Scientist: The target is an NB-ARC domain-containing protein from Solanoideae, possibly just one domain of it: MEHLKLLNDALYMNKSLHLPPEFFRLVRTVKKLTFATTKFPWSEADRLGQLESLEVLKLKENAFMGDTWRPEVGGFSQLQILWIERAELETWEASNLCFPILRHLVLVSCDKLNAVPLELADIPNLHEMQLDNTSKAVKYAKDILNEKNRNFNLSSCM

The starting minibinder is: MKKFTFKGKTYEAESFSAARKKLGQPLVFKKKPNGEYLGYPPDEDLKKFLEKYPDFTIEAEED

Co-folded model of the target and the binder:
């Protein structure tokens, strides 16, 4: 199984705040992973960075909760696409070493997100950013575009 | 309401968890191009996971 979506379908918040060890064995070879409504703390997202086959990560509607995400350096070694949608994220602090081969960043309806980390401009393969309904961060995405000044596409809708 | 097909029959349920409870078995779902879902039994590794963690639902994404 190369593409897998995990969601918590319960009507109430899942009380388990940790990804179970069995999950990591299940998805060890998965290339595309999507989370929706699982409501894990952002600190659990760093554990996904150890998945060496992971190329596409989509974090949809309240997949991860909390106002701050500071991913560890050296993770997400094969990640090419990062899609974050409807997150309550306010502060995202990351270096280019957190996503070394990222090509495409999508932010949809992250209306509390204050900024995109400017160091993402140093990711060599990053050539596309899409910001929809993510108005507070648009200025920083434009600054990244200006710094790259080459084959880089920014689309934004406020 | 989610609409899904399992073994040639069509069902509706409020959620994937409700669908599994209605059918009394673990299910994996695949979203079809028309927006409806195809339900099918998980492989052994997925089955063991879903039995241990019944609050989670696994959906295979169309490629």
């Amino acid at each position: 199984m190369e593409h897998l979506k995990l969601l918590n379908d319960a009507l109430y918040m899942n009380k388990s705040l940790h990804l179970p060890p069995e999950f990591f064995r299940l998805v060890r070879t998965v290339k595309k992973l999507t989370f929706a409504t699982t409501k894990f703390p952002w600190s659990e997202a760093d554990r996904l960075g150890q998945l060496e086959s992971l190329e596409v990560l989509k974090l949809k509607e309240n997949a991860f909760m909390g106002d701050t995400w500071r991913p560890e350096v050296g993770g997400f070694s094969q990640l090419q696409i990062l899609w974050i949608e409807r997150a309550e994220l306010e502060t995202w602090e990351a270096s280019n070493l957190c996503f070394p081969i990222l090509r495409h960043l999508v932010l949809v309806s992250c209306d509390k997100l204050n900024a995109v980390p400017l160091e993402l401009a140093d990711i060599p393969n990053l050539h596309e950013m899409q910001l929809d309904n993510t108005s507070k961060a648009v200025k920083y995405a434009k600054d990244i575009l200006n710094e790259k000044n080459r084959n880089f596409n920014l689309s934004s809708c406020m | 309401m989610k609409k899904f097909t399992f073994k040639g029959k069509t069902y509706e349920a409020e959620s994937f968890s409700a669908a599994r409870k209605k059918l009394g078995q673990p299910l994996v779902f695949k979203k079809k191009p028309n927006g409806e879902y195809l339900g099918y039994p998980p492989d052994e590794d997925l089955k063991k996971f879903l039995e241990k963690y019944p609050d989670f639902t696994i959906e295979a994404e169309e490629d």

Colleague: Every structure and change in binding here is computed by a model rather than measured.

Scientist: Would changing the binder's phenylalanine 16 to tyrosine and serine 17 to glycine in helix 1, plus tyrosine 53 to histidine in a loop, likely compromise its hold?

Colleague: Unlikely; the hold probably stays about the same. Neither version has a reliable placement on the target, so the starting design remains the parent sequence.

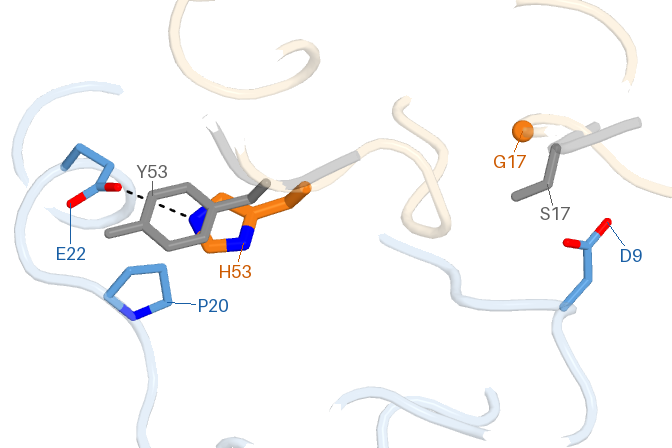
Tyrosine 53 to histidine and serine 17 to glycine, with old side chains gray, new ones orange, and target Asp9, Pro20 and Glu22 blue. These views use one predicted model apiece and draw its polar contacts as dashes; the text follows the consensus of the predictions, so the two can differ.

Scientist: Is phenylalanine 16 to leucine, with isoleucine 58 to leucine in strand 5, expected to enhance or reduce affinity?

Colleague: Expected to do neither. Leu16 grazes target Asp9 and Leu58 rests on target Leu4 and Leu6, but these contacts bring no clear gain, and neither substitution is kept.

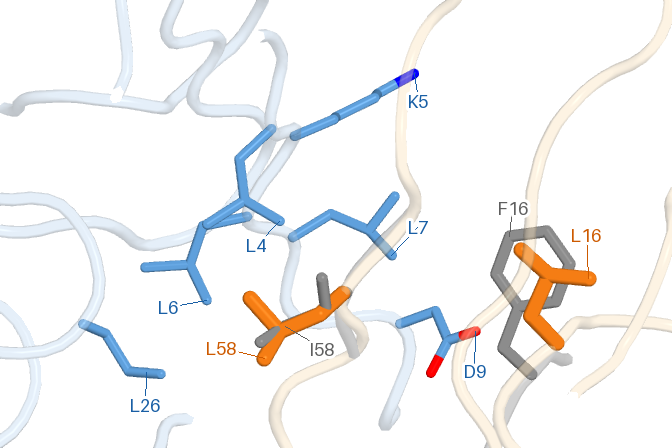
Isoleucine 58 to leucine and phenylalanine 16 to leucine, with target Leu4, Leu6 and Asp9.

Scientist: Would aspartate 55 to glutamate, in the loop before strand 5, strengthen the grip?

Colleague: No, predicted binding stays roughly where it was. The longer acid leaves the placement uncertain, and the parent sequence stands.

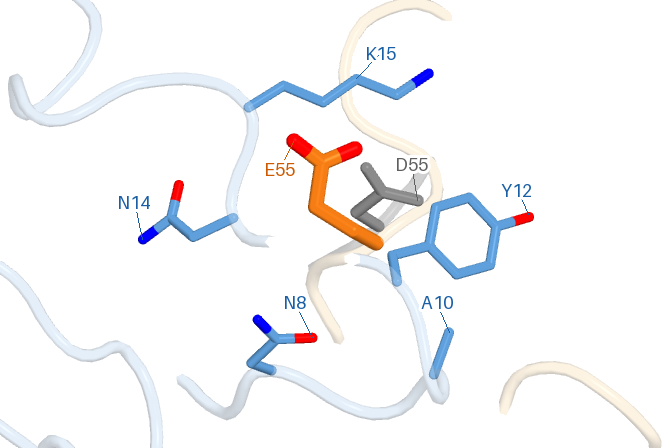
Aspartate 55 to glutamate, with target Asn8, Ala10 and Tyr12.

Scientist: Is lysine 52 to proline, in helix 2, an upgrade or a downgrade?

Colleague: A predicted downgrade, so it is dropped. There are no dependable contacts to interpret, but proline lacks a backbone NH and may disturb the helix.

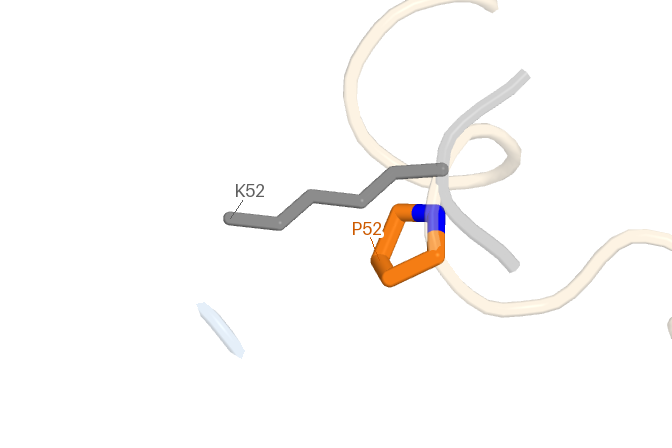
Lysine 52 to proline, with the old binder laid onto the new pose.

Scientist: Does the candidate with threonine 57 to valine, in strand 5, bind less or more avidly than the parent sequence?

Colleague: Far more avidly in the prediction, and it becomes the parent sequence. Val57 forms a backbone hydrogen bond with target Leu7 and packs against it. Valine keeps threonine's strand-friendly branching but replaces the hydroxyl with a methyl, which probably suits the greasy leucine and helps the strands pair.

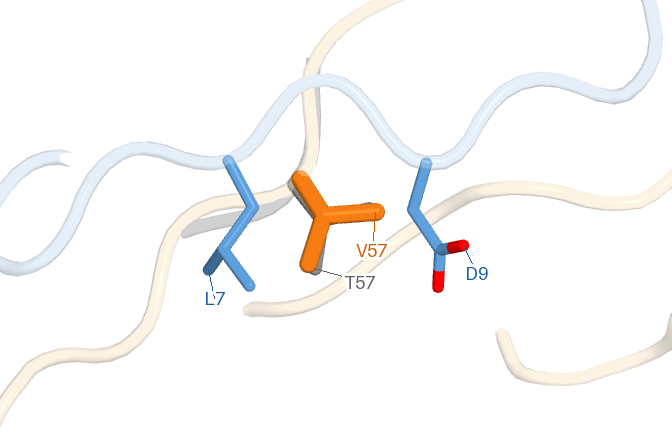
Threonine 57 to valine, with target Leu7 and Asp9.

Scientist: Binder loop residue Pro33 brushes target Leu11 and Tyr12, while Glu59 pairs its backbone with target Lys5 and contacts Lys5 and Leu7. Would proline 33 to lysine with glutamate 59 to glutamine likely compromise the hold?

Colleague: Yes, likely, so the pair is rejected. Gln59 preserves those contacts, but Lys33 finds no steady partner. Target Asp9 trades a salt bridge with binder Lys31 for hydrogen bonds with Ser15 and Ser17. Losing proline's stiffness may matter, though neither substitution is isolated.

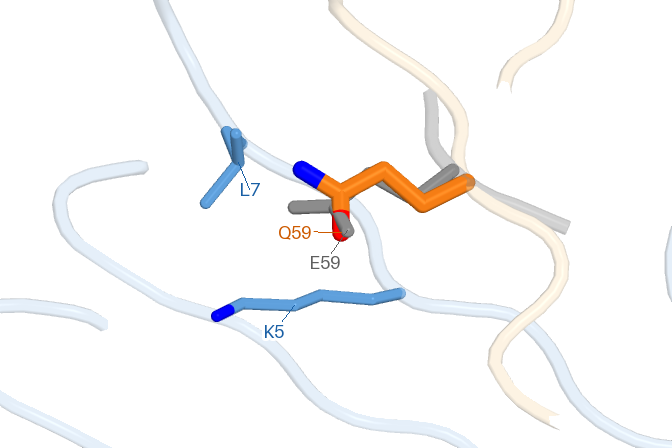
Glutamate 59 to glutamine, with target Lys5 and Leu7.

Scientist: Is glutamate 59 to glutamine expected to enhance or reduce affinity alongside alanine 60 to isoleucine? Ala60, also in strand 5, touches target Met1.

Colleague: Expected to enhance it, and both carry forward. Gln59 keeps the strand pairing, and Ile60 reaches target Leu4 as well as Met1, plausibly burying more nonpolar surface. Binder Phe16 and Ser17 hydrogen-bond to target Asp9. The Lys31 salt bridge disappears here too, so it seems dispensable.

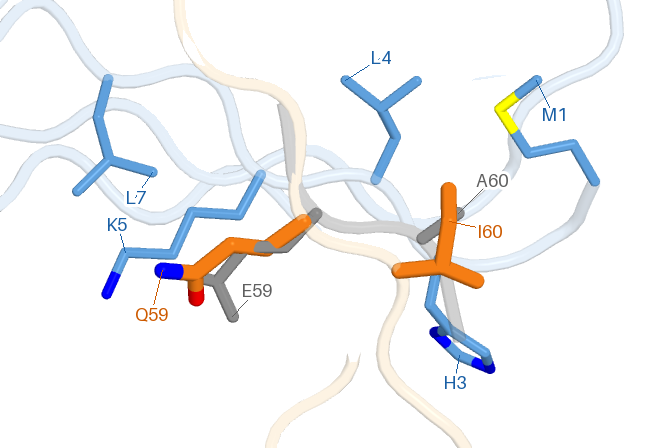
Glutamate 59 to glutamine and alanine 60 to isoleucine, with target Met1, Leu4, Lys5 and Leu7.

Scientist: Besides Ser17 holding target Asp9, binder Phe56 nestles among target Leu6, Asn8, Pro20, Thr38 and Phe40, and Ile58 meets Leu4. Would serine 17 to lysine, phenylalanine 56 to methionine and isoleucine 58 to tyrosine strengthen the grip?

Colleague: No, the predicted grip is far weaker, with no trustworthy placement left, and all are discarded. Losing the small hydroxyl, losing the rigid ring or crowding Leu4 could each contribute.

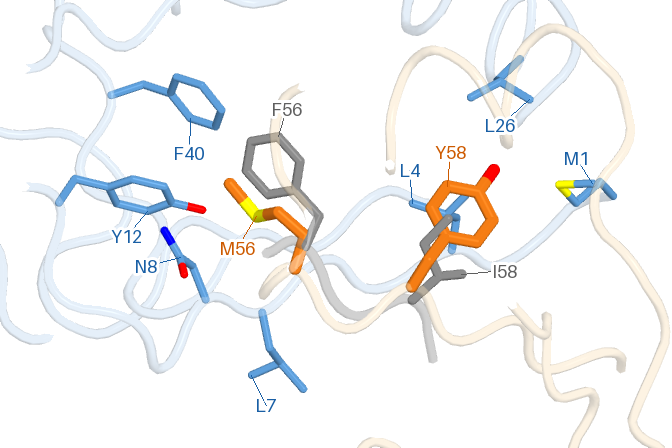
Phenylalanine 56 to methionine and isoleucine 58 to tyrosine, with target Leu4, Asn8 and Phe40.

Scientist: Next come serine 15 to arginine in a loop, alanine 18 to glutamate in helix 1, glycine 39 to alanine in strand 4, and aspartate 55 to asparagine. Ser15 skims target Asp9, Asp55 touches target Ala10, and the others have no lasting contact. Upgrade or downgrade?

Colleague: A predicted upgrade, and the new parent sequence. Arg15 lies against target Asp9 and Leu11, while Asn55 keeps Ala10 and adds a backbone hydrogen bond with Asp9. Glu18 and Ala39 stay off the target. Less negative charge around Asp9 may help, but credit cannot be divided.

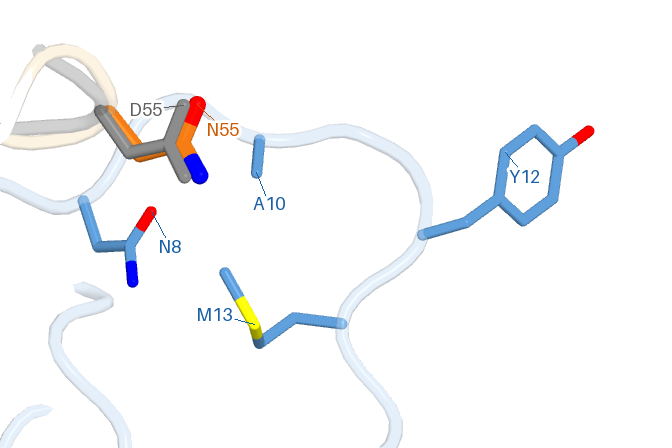
Aspartate 55 to asparagine, with target Asn8, Ala10 and Tyr12.

Scientist: Binder Phe56 now sits on target Leu6, Asn8, Pro20 and Phe40, and Ile58 on Leu4. With phenylalanine 56 to leucine and isoleucine 58 to glutamine, is binding less or more avid?

Colleague: Far less avid in the model, so both are dropped. Leu56 only brushes target Leu6 and Leu7, Gln58 hardly reaches Lys5, and binder Glu61 loses its backbone bond to target His3. A smaller anchor and a polar neighbor probably loosen the whole strand.

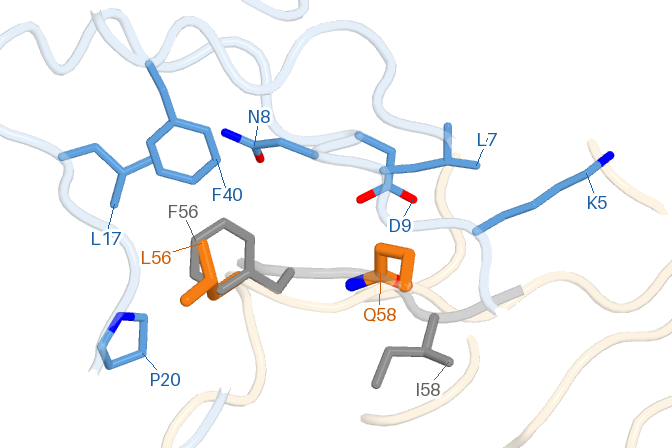
Phenylalanine 56 to leucine and isoleucine 58 to glutamine, with target Lys5, Leu7, Pro20 and Phe40.

Scientist: Binder Phe4, in strand 1, makes no steady contact; Tyr53 leans on target Pro20 and Glu22 and hydrogen-bonds to the latter. Would phenylalanine 4 to tyrosine with tyrosine 53 to alanine likely compromise the hold?

Colleague: Yes, likely by a wide margin, and neither stays. Neither new residue engages the target, and binder Phe49 slides from target Glu22 and Leu26 toward Leu6. Removing the ring at 53 is a plausible cause, though Tyr4 could also upset the fold.

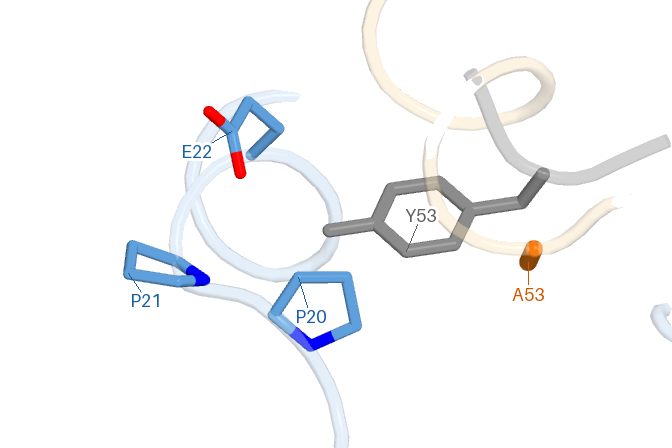
Tyrosine 53 to alanine, with target Pro20, Pro21 and Glu22.

Scientist: Binder Phe29, in strand 3, has no regular target partner. Is phenylalanine 29 to isoleucine expected to enhance or reduce affinity?

Colleague: Expected to reduce it sharply, so Phe29 stays. Ile29 is also off the interface, yet binder Phe49 leaves target Glu22 and Leu26, and Lys52 leaves Glu22. Perhaps the ring supports helix 2 from within the binder.

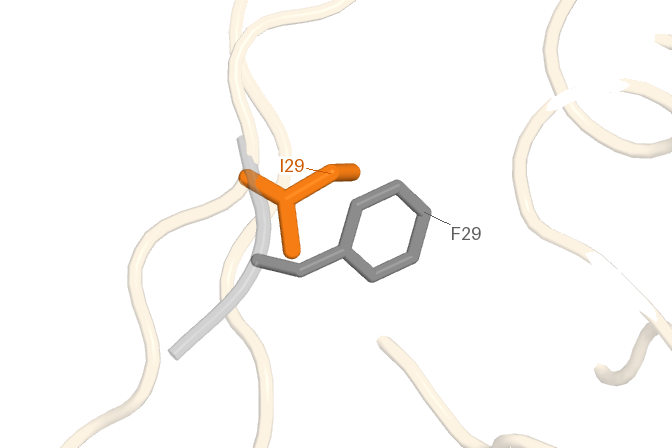
Phenylalanine 29 to isoleucine, with no target residue close enough to draw.

Scientist: Binder Tyr53 bonds to target Glu22, and Glu61, in strand 5, pairs with target His3 and forms a salt bridge with Lys5. Would tyrosine 53 to phenylalanine and glutamate 61 to glutamine strengthen the grip?

Colleague: No, they are predicted to weaken it greatly and are set aside. Phe53 moves onto target Asn14, Ser16, Pro20 and Phe40, while Gln61 retains only the backbone bond. The missing hydroxyl, the missing charge or both may be responsible.

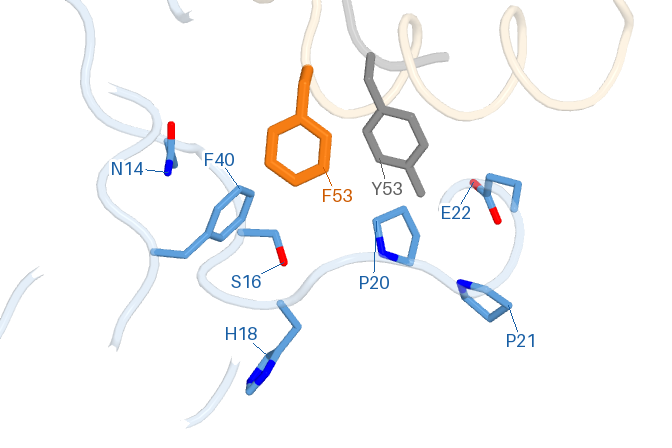
Tyrosine 53 to phenylalanine, with target Asn14, Ser16, Pro20, Glu22 and Phe40.

Scientist: Is tyrosine 40 to leucine an upgrade or a downgrade? That binder residue, in strand 4, has no stable target contact.

Colleague: A large predicted downgrade, so it is not adopted. Leu40 makes no steady contact either. Binder Asn55 loses target Ala10 and Phe16 gains Leu7, shifts that hardly explain so large an effect.

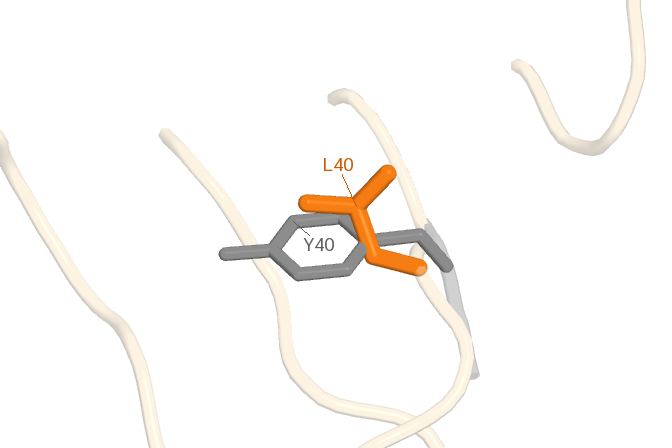
Tyrosine 40 to leucine, with no target residue within drawing range.

Scientist: Now combine tyrosine 40 to leucine with leucine 38 to alanine, also off the interface in strand 4, and leucine 46 to glutamine, where helix 2 touches target Leu26. Less or more avid?

Colleague: More avid by prediction, and all carry forward. Ala38 and Leu40 stay off the target, and Gln46 still touches Leu26. Binder Asp45 gains a salt bridge with target Arg25, while Tyr53 gives up its Glu22 hydrogen bond. Helix 2 may be reseating; Leu40's effect evidently depends on the accompanying substitutions.

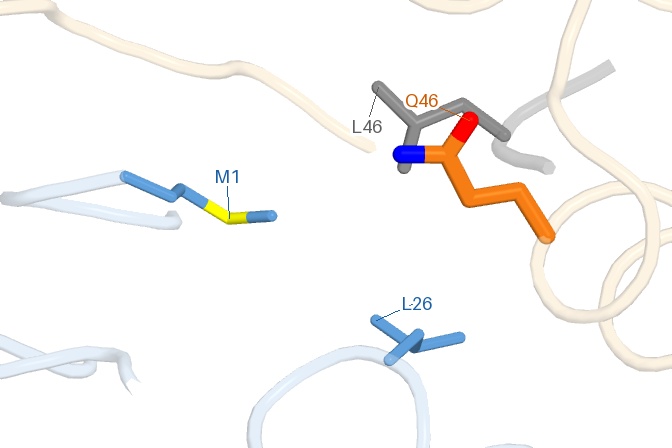
Leucine 46 to glutamine, with target Met1 and Leu26.

Scientist: Binder Arg15 rests on target Asp9 and Leu11, and Asn55 on Ala10. Would arginine 15 to serine with asparagine 55 to glutamate likely compromise the hold?

Colleague: Yes, likely, so the parent sequence stands. Glu55 bonds to target Ser16 and the Asp9 backbone, but Ser15 just grazes Leu11, and binder Phe16 loses its bond to Asp9. Again, extra negative charge near that aspartate may be unwelcome.

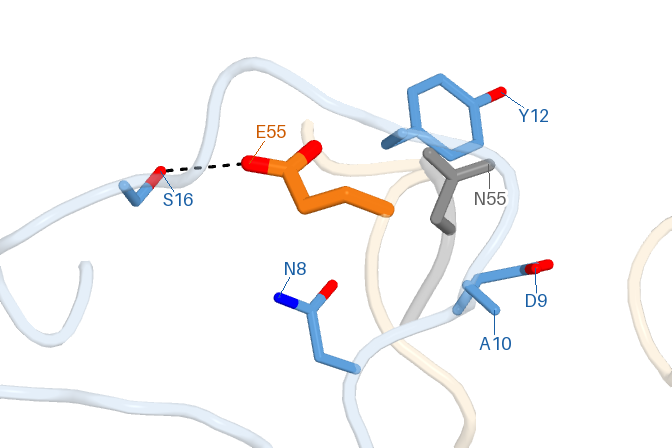
Asparagine 55 to glutamate, with target Asp9, Ala10, Tyr12 and Ser16.

Scientist: Binder Asp45 and Lys52 form salt bridges with target Arg25 and Glu22 respectively. Tyr53 contacts target Ser16, Phe40 and the His18 backbone, and Gln59 meets Lys5 and Leu7. Are aspartate 45 to phenylalanine, lysine 52 to phenylalanine, tyrosine 53 to alanine and glutamine 59 to isoleucine expected to enhance or reduce affinity?

Colleague: Expected to reduce it, so none is kept. Phe45 lies on target Arg25 and Leu26 and Phe52 on Pro20, but the salt bridges vanish. Ala53 loses contact, and Ile59 keeps only its backbone bond to Lys5. Greasy bulk seems a poor exchange for matched charges here.

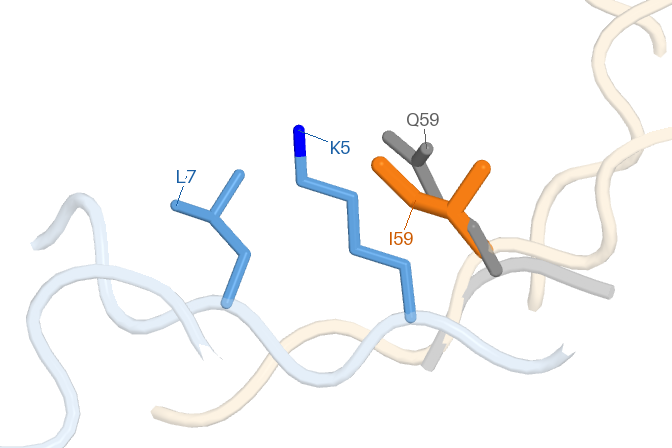
Glutamine 59 to isoleucine, with target Lys5 and Leu7.

Scientist: With those parent contacts restored, binder Phe16 bonds through its backbone to target Asp9, and Glu61 hydrogen-bonds to target His3. Would phenylalanine 16 to tyrosine, aspartate 45 to leucine, tyrosine 53 to alanine and glutamate 61 to alanine strengthen the grip?

Colleague: No, the modelled grip weakens, and they are discarded. Tyr16 adds packing on target Leu7 and Asp9, but Leu45 swaps the Arg25 salt bridge for contact with Leu26, Ala53 is disengaged, and Ala61 touches His3 without hydrogen bonds. The polar losses probably outweigh the added packing.

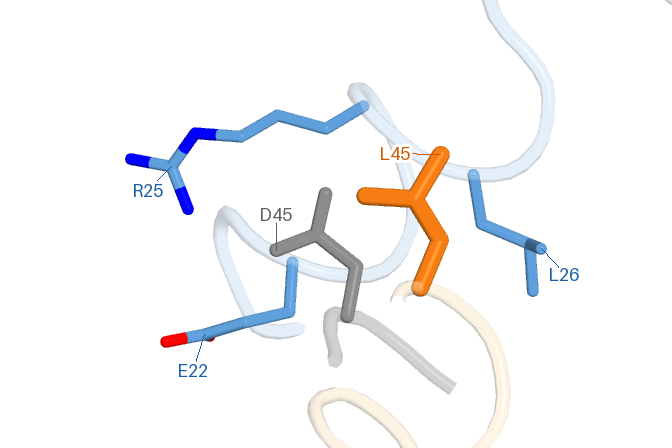
Aspartate 45 to leucine, with target Glu22, Arg25 and Leu26.

Scientist: Which design comes out best overall?

Colleague: The candidate that brought in Ala38, Leu40 and Gln46 on top of the earlier accepted substitutions. It has a confident predicted interface and is expected to bind far better than the start: MKKFTFKGKTYEAERFSEARKKLGQPLVFKKKPNGEYAALPPDEDQKKFLEKYPNFVIQIEED

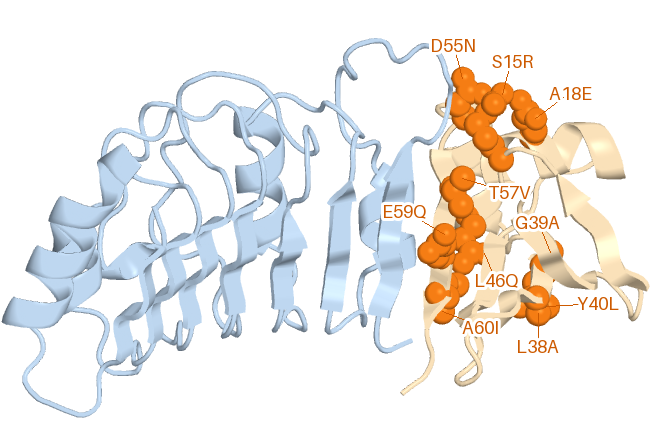
The final complex, with the target pale blue, the binder pale orange, and side chains that differ from the start as orange spheres.

Scientist: What does this target want from a binder?

Colleague: The predictions favor a strand that pairs binder Val57, Gln59 and Glu61 with the backbone of target Leu7, Lys5 and His3. Valine at 57 is the clearest single gain. Nonpolar anchors accompany it: Phe56 against target Leu6 and Phe40, Ile58 against Leu4, and Phe49 against Leu6, Pro20, Phe23 and Leu26.

Around that core, they favor an acid at binder 45 for target Arg25, a base at 52 for Glu22, and tyrosine at 53 for both packing and hydrogen bonding. Near target Asp9, they favor binder Arg15, hydrogen bonds from Ser17 and the Phe16 backbone, and a neutral Asn55.

They disfavor replacing the anchors at 56 and 58 together, trimming Tyr53, or trading the charged pairs for hydrophobic side chains, though these lessons come from combined substitutions. Residues off the interface need care too: replacing binder Phe29 or Tyr40 alone carries a heavy predicted cost.